Student: The target is an antibiotic biosynthesis monooxygenase from the Terrabacteria group. Its site spans helices, a strand and adjoining loops, and the binder is a nanobody, numbered sequentially along its chain.

Target sequence: MMVLARIRQGDEEQFEAAYAEVTAKVAGTPGHIRDELLRPTADDDRYILLSEWENTAAFLAWEDAPIHKQTTTPLRPYWAGAVERNIHEVAYSLKEI

Starting nanobody: QVQLVETGGGLVQAGGSLRLSCAASGNIGRVKDTGWYRQAPGKQRELVAAIASSGTITYADSVQGRFTISRDNAKNAVYLQMNSLTPEDTAVYFCNAEIYTAKRKYTIMEYWGQGTQVTVSS

Predicted starting complex, target first:
Amino acid sequence: MMVLARIRQGDEEQFEAAYAEVTAKVAGTPGHIRDELLRPTADDDRYILLSEWENTAAFLAWEDAPIHKQTTTPLRPYWAGAVERNIHEVAYSLKEI
Amino acid sequence: QVQLVETGGGLVQAGGSLRLSCAASGNIGRVKDTGWYRQAPGKQRELVAAIASSGTITYADSVQGRFTISRDNAKNAVYLQMNSLTPEDTAVYFCNAEIYTAKRKYTIMEYWGQGTQVTVSS
């Protein structure tokens, strides 16, 4: 899963701190693997919130539960405009041991 | 593109009532979730009430029994009836909608209104 969002100018540090608090509460959810926050470094000025799950069904179960909105609401004031959420399946992954 | 506009805020005395309206305009596809959020000065934004696409309704504990969310799909509008208001309900109230795009099966666009002020005097 990825969320693509522009962040209110000047609030980037506060947003990154809020993200860290929110993602800590997601850890341990059934099917959740890891989260990553990507800063824009190119012409696309959106942050990417990556969340990796064992499968689409596990993510959708969490997304549709009341706890999802309760947990993630602190991030929403930081959005600068409309936010896009996409789901992709991992076709290939190379892990280091 | 979708725009959400809140109306119905204002000043009211404790024990009073207000009804908030949220009108959506633009190219509105299939709606997933809609809801109302609020943010008081110096506090984090919080969920007040939401309606899922299934029709399931969720309320924050602090407003349960006093507030009622409703939706009119034909008008693309969402309402919040607020009764028995207290000064602790003072906040900016925001409308939110999550809308599926026709382009991709799992793509959702999230939109927010600019907010309407509700002030409850003691």

How do they meet?

Tutor: Every structure and outcome here is a prediction, with nothing measured. The binder's CDR3 pairs its backbone with the target's strand at Val83 and Arg85, while CDR1 and the framework meet a helical surface carrying Asp64, Lys69 and Thr73.

Student: What happens with aspartate in place of the binder's Arg104?

Tutor: This CDR3 arginine forms a salt bridge with target Glu84. The substitution is predicted to boost binding, and the variant becomes the current lead. Asp104 has no lasting contact, and binder Thr107 loses its hydrogen bond to target Asn86, so the contacts don't explain the gain.

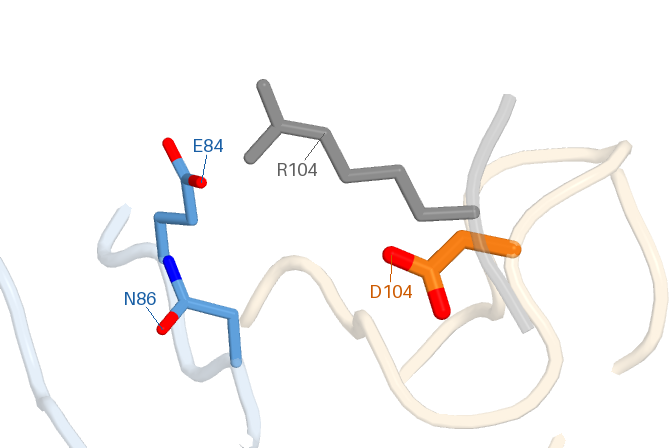
Aspartate in place of Arg104 near target Glu84 and Asn86, with the old side chain gray, the new one orange and target residues blue. Dashes in these pictures mark polar contacts in a single prediction; the discussion ignores those that don't recur across predictions.

Student: And tryptophan in place of Tyr106, also in CDR3?

Tutor: The tyrosine rests against target Thr56, Leu60 and Ile87, and its backbone hydrogen-bonds to Arg85. Predicted binding is essentially unchanged, so tyrosine stays. Tryptophan makes the same contacts, suggesting that a larger ring adds nothing.

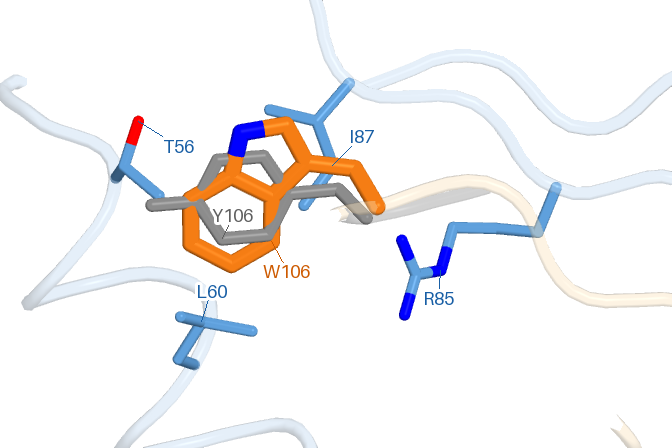
Tryptophan in place of Tyr106, with target Thr56, Leu60, Arg85 and Ile87.

Student: What about asparagine in place of Tyr106, aspartate in place of Thr107 and phenylalanine in place of Ile108?

Tutor: Beside that tyrosine, Thr107 touches target Glu84 and Asn86, while Ile108 lies against Arg85 and pairs with its backbone. The modelled interface improves, and all three carry forward. Asn106 keeps only the backbone bond. Asp107 touches target Asn86 and hydrogen-bonds to the Ile87 backbone, and Phe108 reaches Glu63 while retaining the Arg85 contacts. The new bond or the ring's broader surface may help, but this variant cannot separate them.

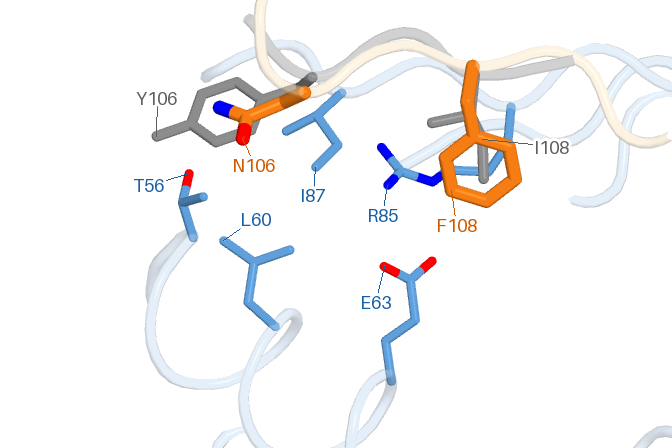
Phenylalanine in place of Ile108 and asparagine in place of Tyr106, with target Leu60, Glu63, Arg85 and Ile87.

Student: In CDR1, what does lysine in place of Asp33 do?

Tutor: Asp33 lies against target Lys69 and forms a salt bridge with it. Predicted binding is much weaker, so the current lead stands. Lys33 finds no steady partner, and binder Glu110 loses its hydrogen bond to target Trp79. Repulsion between the two lysines is a likely cause.

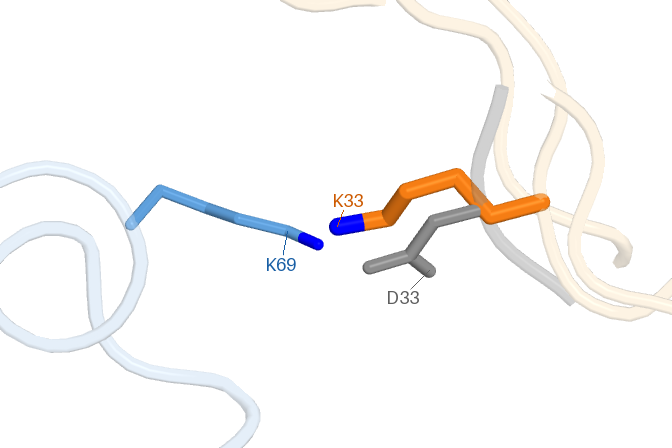
Lysine in place of Asp33, with target Lys69.

Student: Suppose we have leucine in place of Lys32, valine in place of Asp107 and aspartate in place of Glu110?

Tutor: Lys32 in CDR1 forms salt bridges with target Glu63 and Asp64, and Asp107 holds the Ile87 backbone. Glu110 in CDR3 pairs with target Arg76 and hydrogen-bonds to Trp79 and, backbone to backbone, Val83. The combination is predicted to destabilize the complex and is dropped. The binder shifts: Leu32 has no stable contact, Val107 touches target Glu84, and Asp110 keeps the salt bridge but neither hydrogen bond. Several lost polar contacts could share the blame.

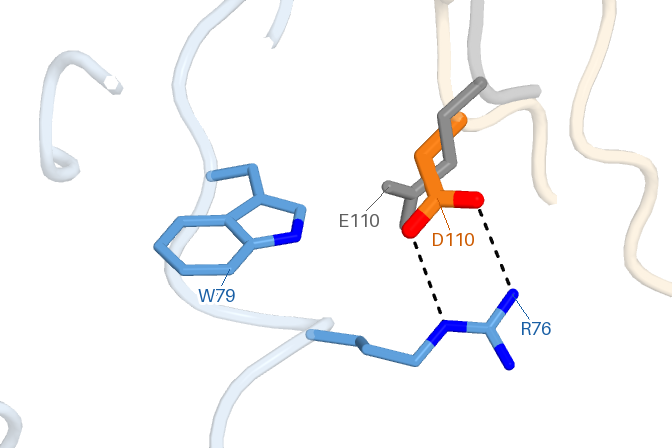
Aspartate in place of Glu110 near target Arg76 and Trp79, with the old binder overlaid on the new pose.

Student: How about serine in place of both Asp33 and Asn106, with tyrosine in place of Glu110?

Tutor: On the target, Asp33 engages Lys69, Asn106 engages Arg85, and Glu110 holds Arg76, Trp79 and Val83. The modelled interface deteriorates sharply, and none is kept. No reliable binding arrangement emerges, perhaps because two salt bridges go at once.

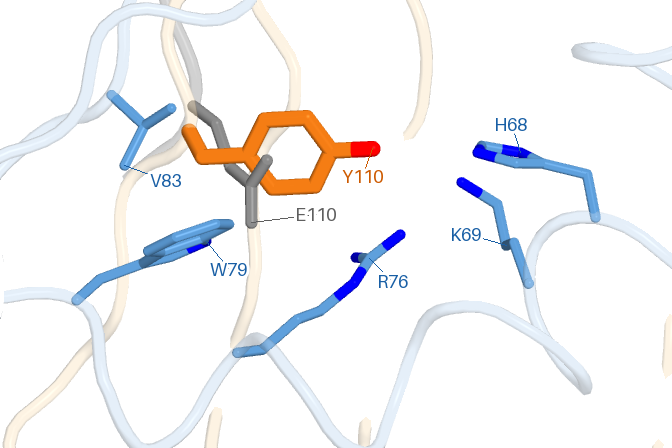
Tyrosine in place of Glu110, overlaid on the earlier pose near target Arg76, Trp79 and Val83.

Student: What comes of tyrosine in place of Ala52, in CDR2?

Tutor: The alanine makes no consistent target contact. This substitution is predicted to stabilize the complex and joins the current lead. Tyr52 lies against target Lys69, so its ring probably spans a gap that a methyl group cannot.

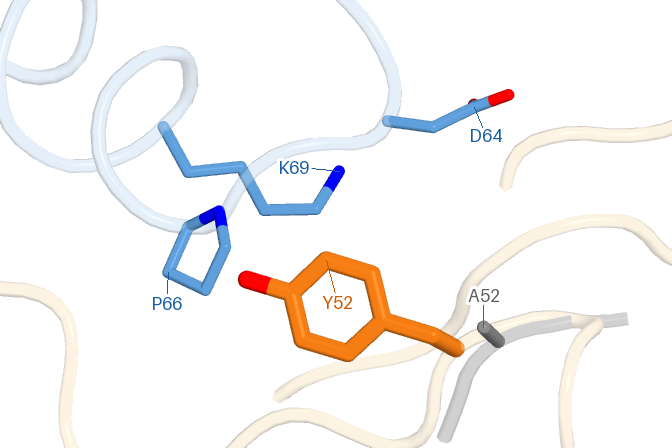
Tyrosine in place of Ala52, with target Asp64, Pro66 and Lys69.

Student: And threonine in place of Asp107, restoring the starting residue?

Tutor: Asp107 touches target Asn86 and bonds to the Ile87 backbone. The reversal is predicted to diminish binding greatly, so aspartate stays. Thr107 only grazes target Ala82, Val83 and Glu84, the binder shifts, and its Lys32 loses the bridge to target Asp64. Aspartate's hydrogen bond may keep this version of the loop in register.

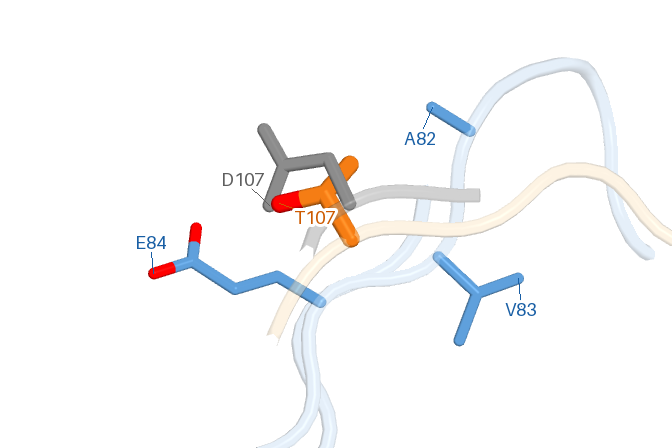
Threonine in place of Asp107 near target Ala82, Val83 and Glu84, with the old binder overlaid on the new pose.

Student: What about leucine in place of Tyr52?

Tutor: The ring rests on target Lys69. Predicted binding is weaker, and tyrosine remains. Leu52 touches both Pro66 and Lys69, but the binder's framework Leu47 loses contact with that lysine. Leucine may fit the surrounding packing less well.

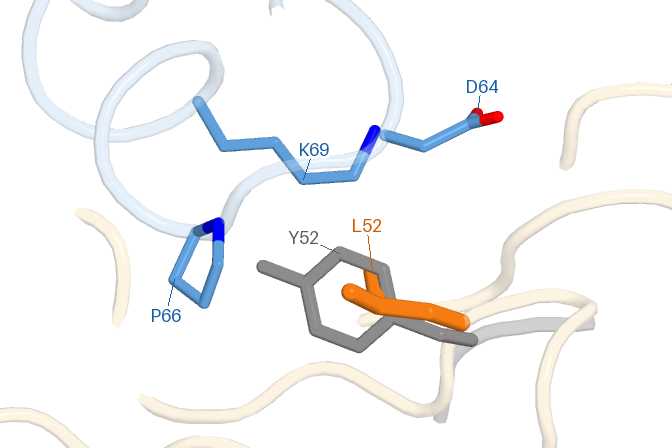
Leucine in place of Tyr52, with target Asp64, Pro66 and Lys69.

Student: What does phenylalanine in place of Asp33 do?

Tutor: Asp33 forms its salt bridge with target Lys69, but also sits near the negative Asp64. Predicted binding is stronger, making this the current lead. Phe33 lies against Lys69, while binder Tyr52 loses its close contact there. The ring probably covers the lysine's hydrocarbon stem while removing repulsion from Asp64, outweighing the lost bridge.

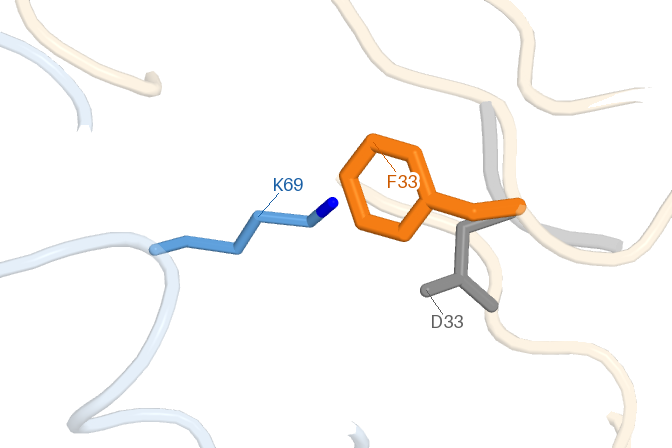
Phenylalanine in place of Asp33, with target Lys69.

Student: And glutamine in place of Tyr111, in CDR3?

Tutor: Tyr111 sits against target Ala82. The modelled interface deteriorates, so tyrosine is retained. Gln111 scarcely reaches the alanine, and a flexible polar chain presumably covers it less well than a ring.

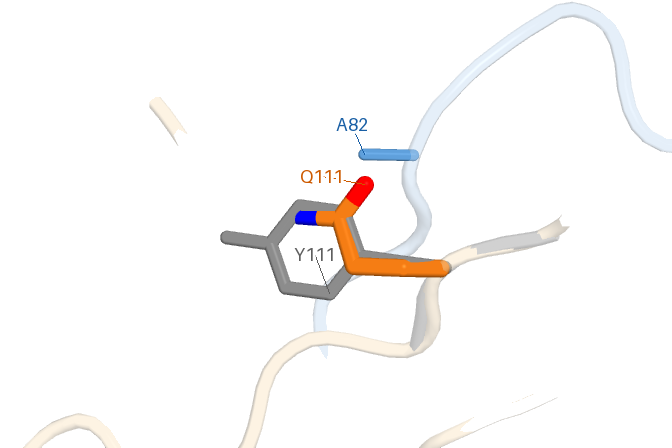
Glutamine in place of Tyr111, with target Ala82.

Student: How does leucine in place of Phe33 fare?

Tutor: Phe33 leans on target Lys69. Leucine is predicted to destabilize the complex severely and is discarded. It only brushes Lys69, and binder Lys32 loses its bridge to target Glu63. Hydrophobicity alone seems insufficient without the ring's reach and flat face.

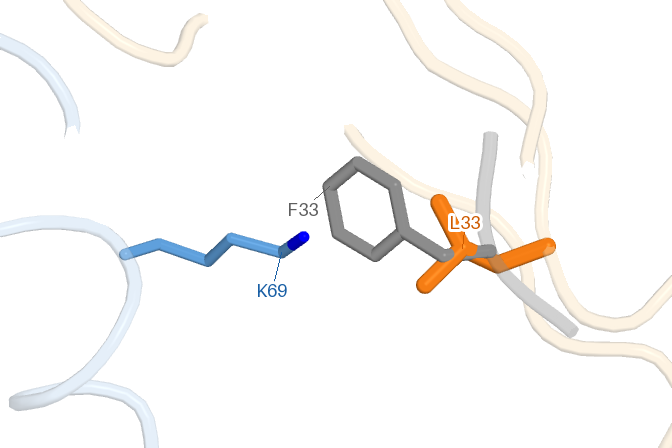
Leucine in place of Phe33, with target Lys69.

Student: Take asparagine in place of both Lys32 and Tyr52, plus tryptophan in place of Tyr111. What then?

Tutor: Lys32 bridges target Glu63 and Asp64, Tyr52 now skims Asp64, Pro66 and Lys69, and Tyr111 covers Ala82. Predicted binding is far weaker, and the current lead holds. The variant cannot be placed with confidence. Losing the lysine's charge is a plausible cause, though the other substitutions may contribute.

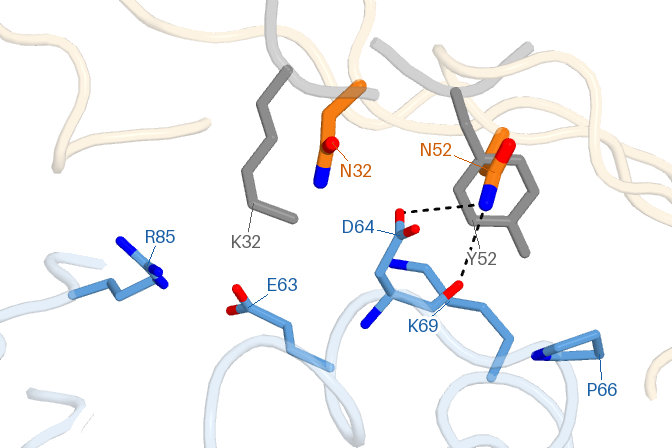
Asparagine in place of Lys32 and Tyr52, with target Glu63, Asp64, Pro66 and Lys69.

Student: What about glutamine in place of Phe108?

Tutor: Phe108 contacts target Glu63 and Arg85 and pairs with the latter's backbone. Glutamine is predicted to diminish binding and is not adopted. It adds a hydrogen bond to Arg85 but leaves Glu63, and binder Asp107 loses its hold on target Asn86 and Ile87. Even with a new backbone bond from binder Asn106 to Ile87, the gains apparently fall short of the losses.

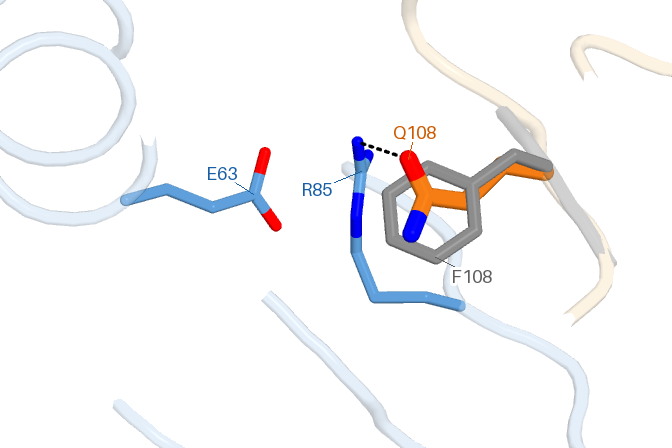
Glutamine in place of Phe108, with target Glu63 and Arg85.

Student: And tyrosine in place of Asn106, as at the start?

Tutor: Asn106 offers just a backbone hydrogen bond to target Arg85. The modelled interface is about as good as before, so asparagine stays. Tyrosine keeps that bond and regains target Thr56, Leu60 and Ile87, which suggests that covering this patch contributes little.

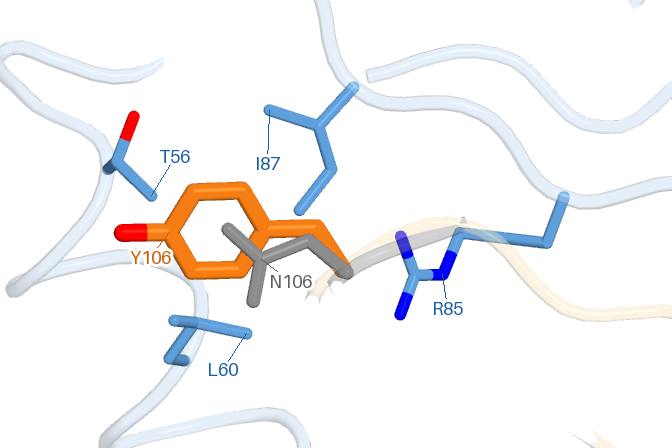
Tyrosine in place of Asn106, with target Thr56, Leu60, Arg85 and Ile87.

Student: What does leucine in place of Lys32 do alone?

Tutor: The lysine pairs with target Glu63 and Asp64. Predicted binding is much weaker, and lysine is kept. Leu32 makes no persistent contact, probably because an uncharged side chain offers this acidic pair nothing.

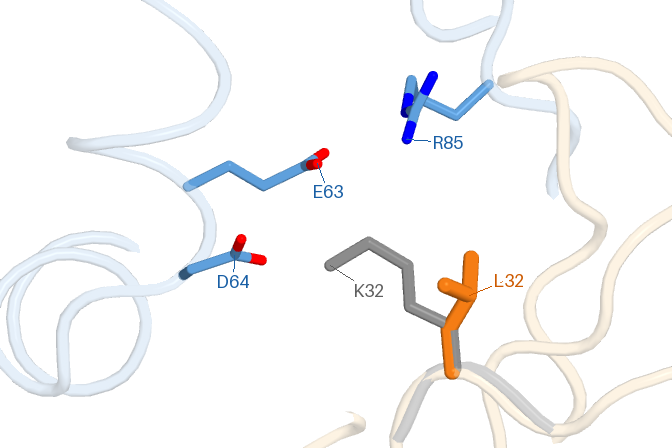
Leucine in place of Lys32, with target Glu63, Asp64 and Arg85.

Student: How about tyrosine in place of Lys32, lysine in place of Glu98 and valine in place of Phe108?

Tutor: Lys32 holds the acidic pair, Glu98 in CDR3 forms a salt bridge with target Lys69, and Phe108 meets Glu63 and Arg85. Together the substitutions are predicted to destabilize the complex greatly, and they are dropped. No dependable pose results. Lost salt bridges and a positive charge facing Lys69 could both contribute.

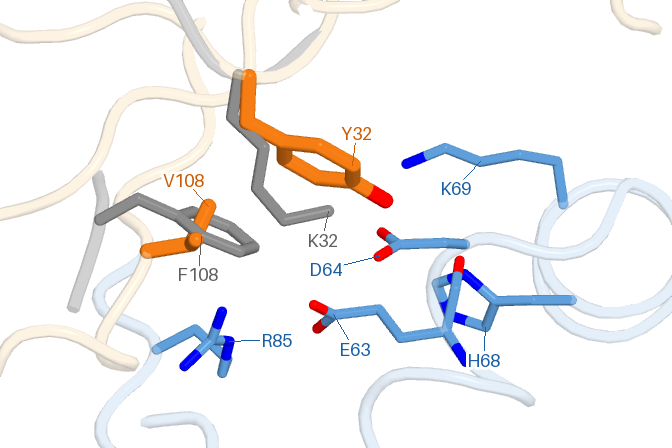
Tyrosine in place of Lys32 and valine in place of Phe108, overlaid on the earlier pose near target Glu63, Asp64, Lys69 and Arg85.

Student: And tyrosine in place of Lys32 and valine in place of Phe108, with leucine in place of Tyr52?

Tutor: Lys32 and Phe108 have those same partners, and Tyr52 lightly touches target Asp64, Pro66 and Lys69. The modelled interface deteriorates severely, leaving the current lead unchanged. The binder's placement is again uncertain although its Glu98 is intact. Losing Lys32 may be enough, but this variant doesn't isolate it.

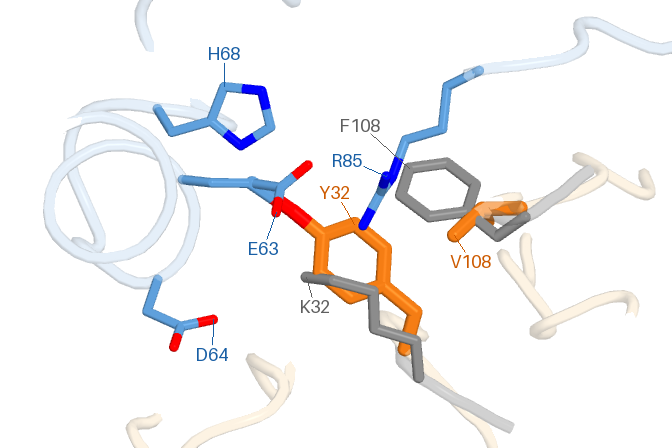
Tyrosine in place of Lys32 and valine in place of Phe108, with target Glu63, Asp64, His68 and Arg85.

Student: What happens with tyrosine in place of Asp107?

Tutor: Asp107 sits against target Asn86 and bonds to the Ile87 backbone. Tyrosine is predicted to diminish binding sharply and is rejected. There is no trustworthy pose to inspect, but a bulky ring probably cannot reproduce the compact carboxylate's hydrogen bond.

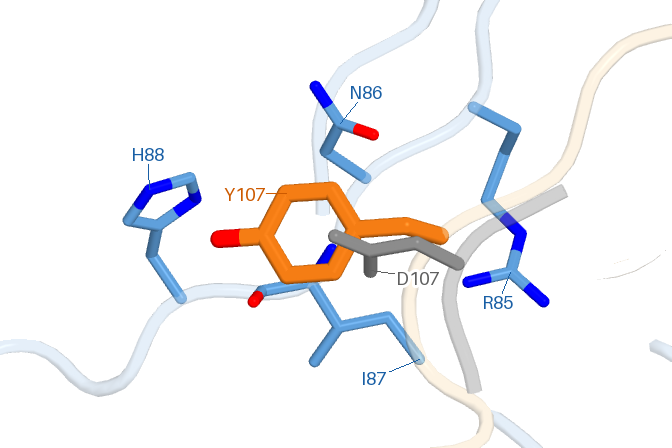
Tyrosine in place of Asp107, overlaid on the earlier pose near target Arg85, Asn86, Ile87 and His88.

Student: Which design is best overall?

Tutor: The one that has acquired Phe33, Tyr52, Asp104, Asn106, Asp107 and Phe108. Its predicted binding is far stronger than the starting design's, and its interface is modelled with confidence.

Final nanobody: QVQLVETGGGLVQAGGSLRLSCAASGNIGRVKFTGWYRQAPGKQRELVAAIYSSGTITYADSVQGRFTISRDNAKNAVYLQMNSLTPEDTAVYFCNAEIYTAKDKNDFMEYWGQGTQVTVSS

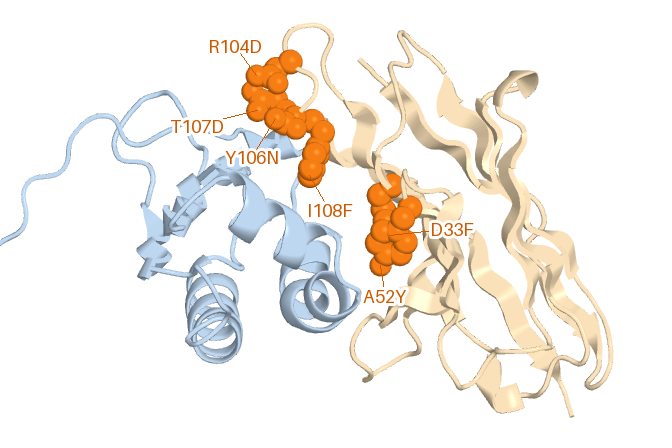
The whole final complex, with the target pale blue, the binder pale orange and side chains that differ from the start as orange spheres.

Student: So what does this target want from a binder?

Tutor: On the helical side, the predictions favor a positive Lys32 facing target Glu63 and Asp64, an aromatic Phe33 against Lys69, and tyrosine nearby at binder position 52. Along the strand, they favor backbone pairing supported by Asp107 bonding to target Ile87, a ring at 108 against Glu63 and Arg85, and Tyr111 over Ala82. Binder position 106 is tolerant, and aspartate is preferred to arginine at 104 for unclear reasons.

The favored design also keeps its Glu98 and Glu110 opposite target Lys69 and Arg76, though neither is changed alone. Its Met109 and framework Tyr37, Arg45, Leu47 and Trp112 supply packing that no substitution probes. The predictions argue against removing the charge at binder position 32, lysine or leucine at 33, leucine at 52, threonine or tyrosine at 107, and trading the rings at 108 or 111 for glutamine.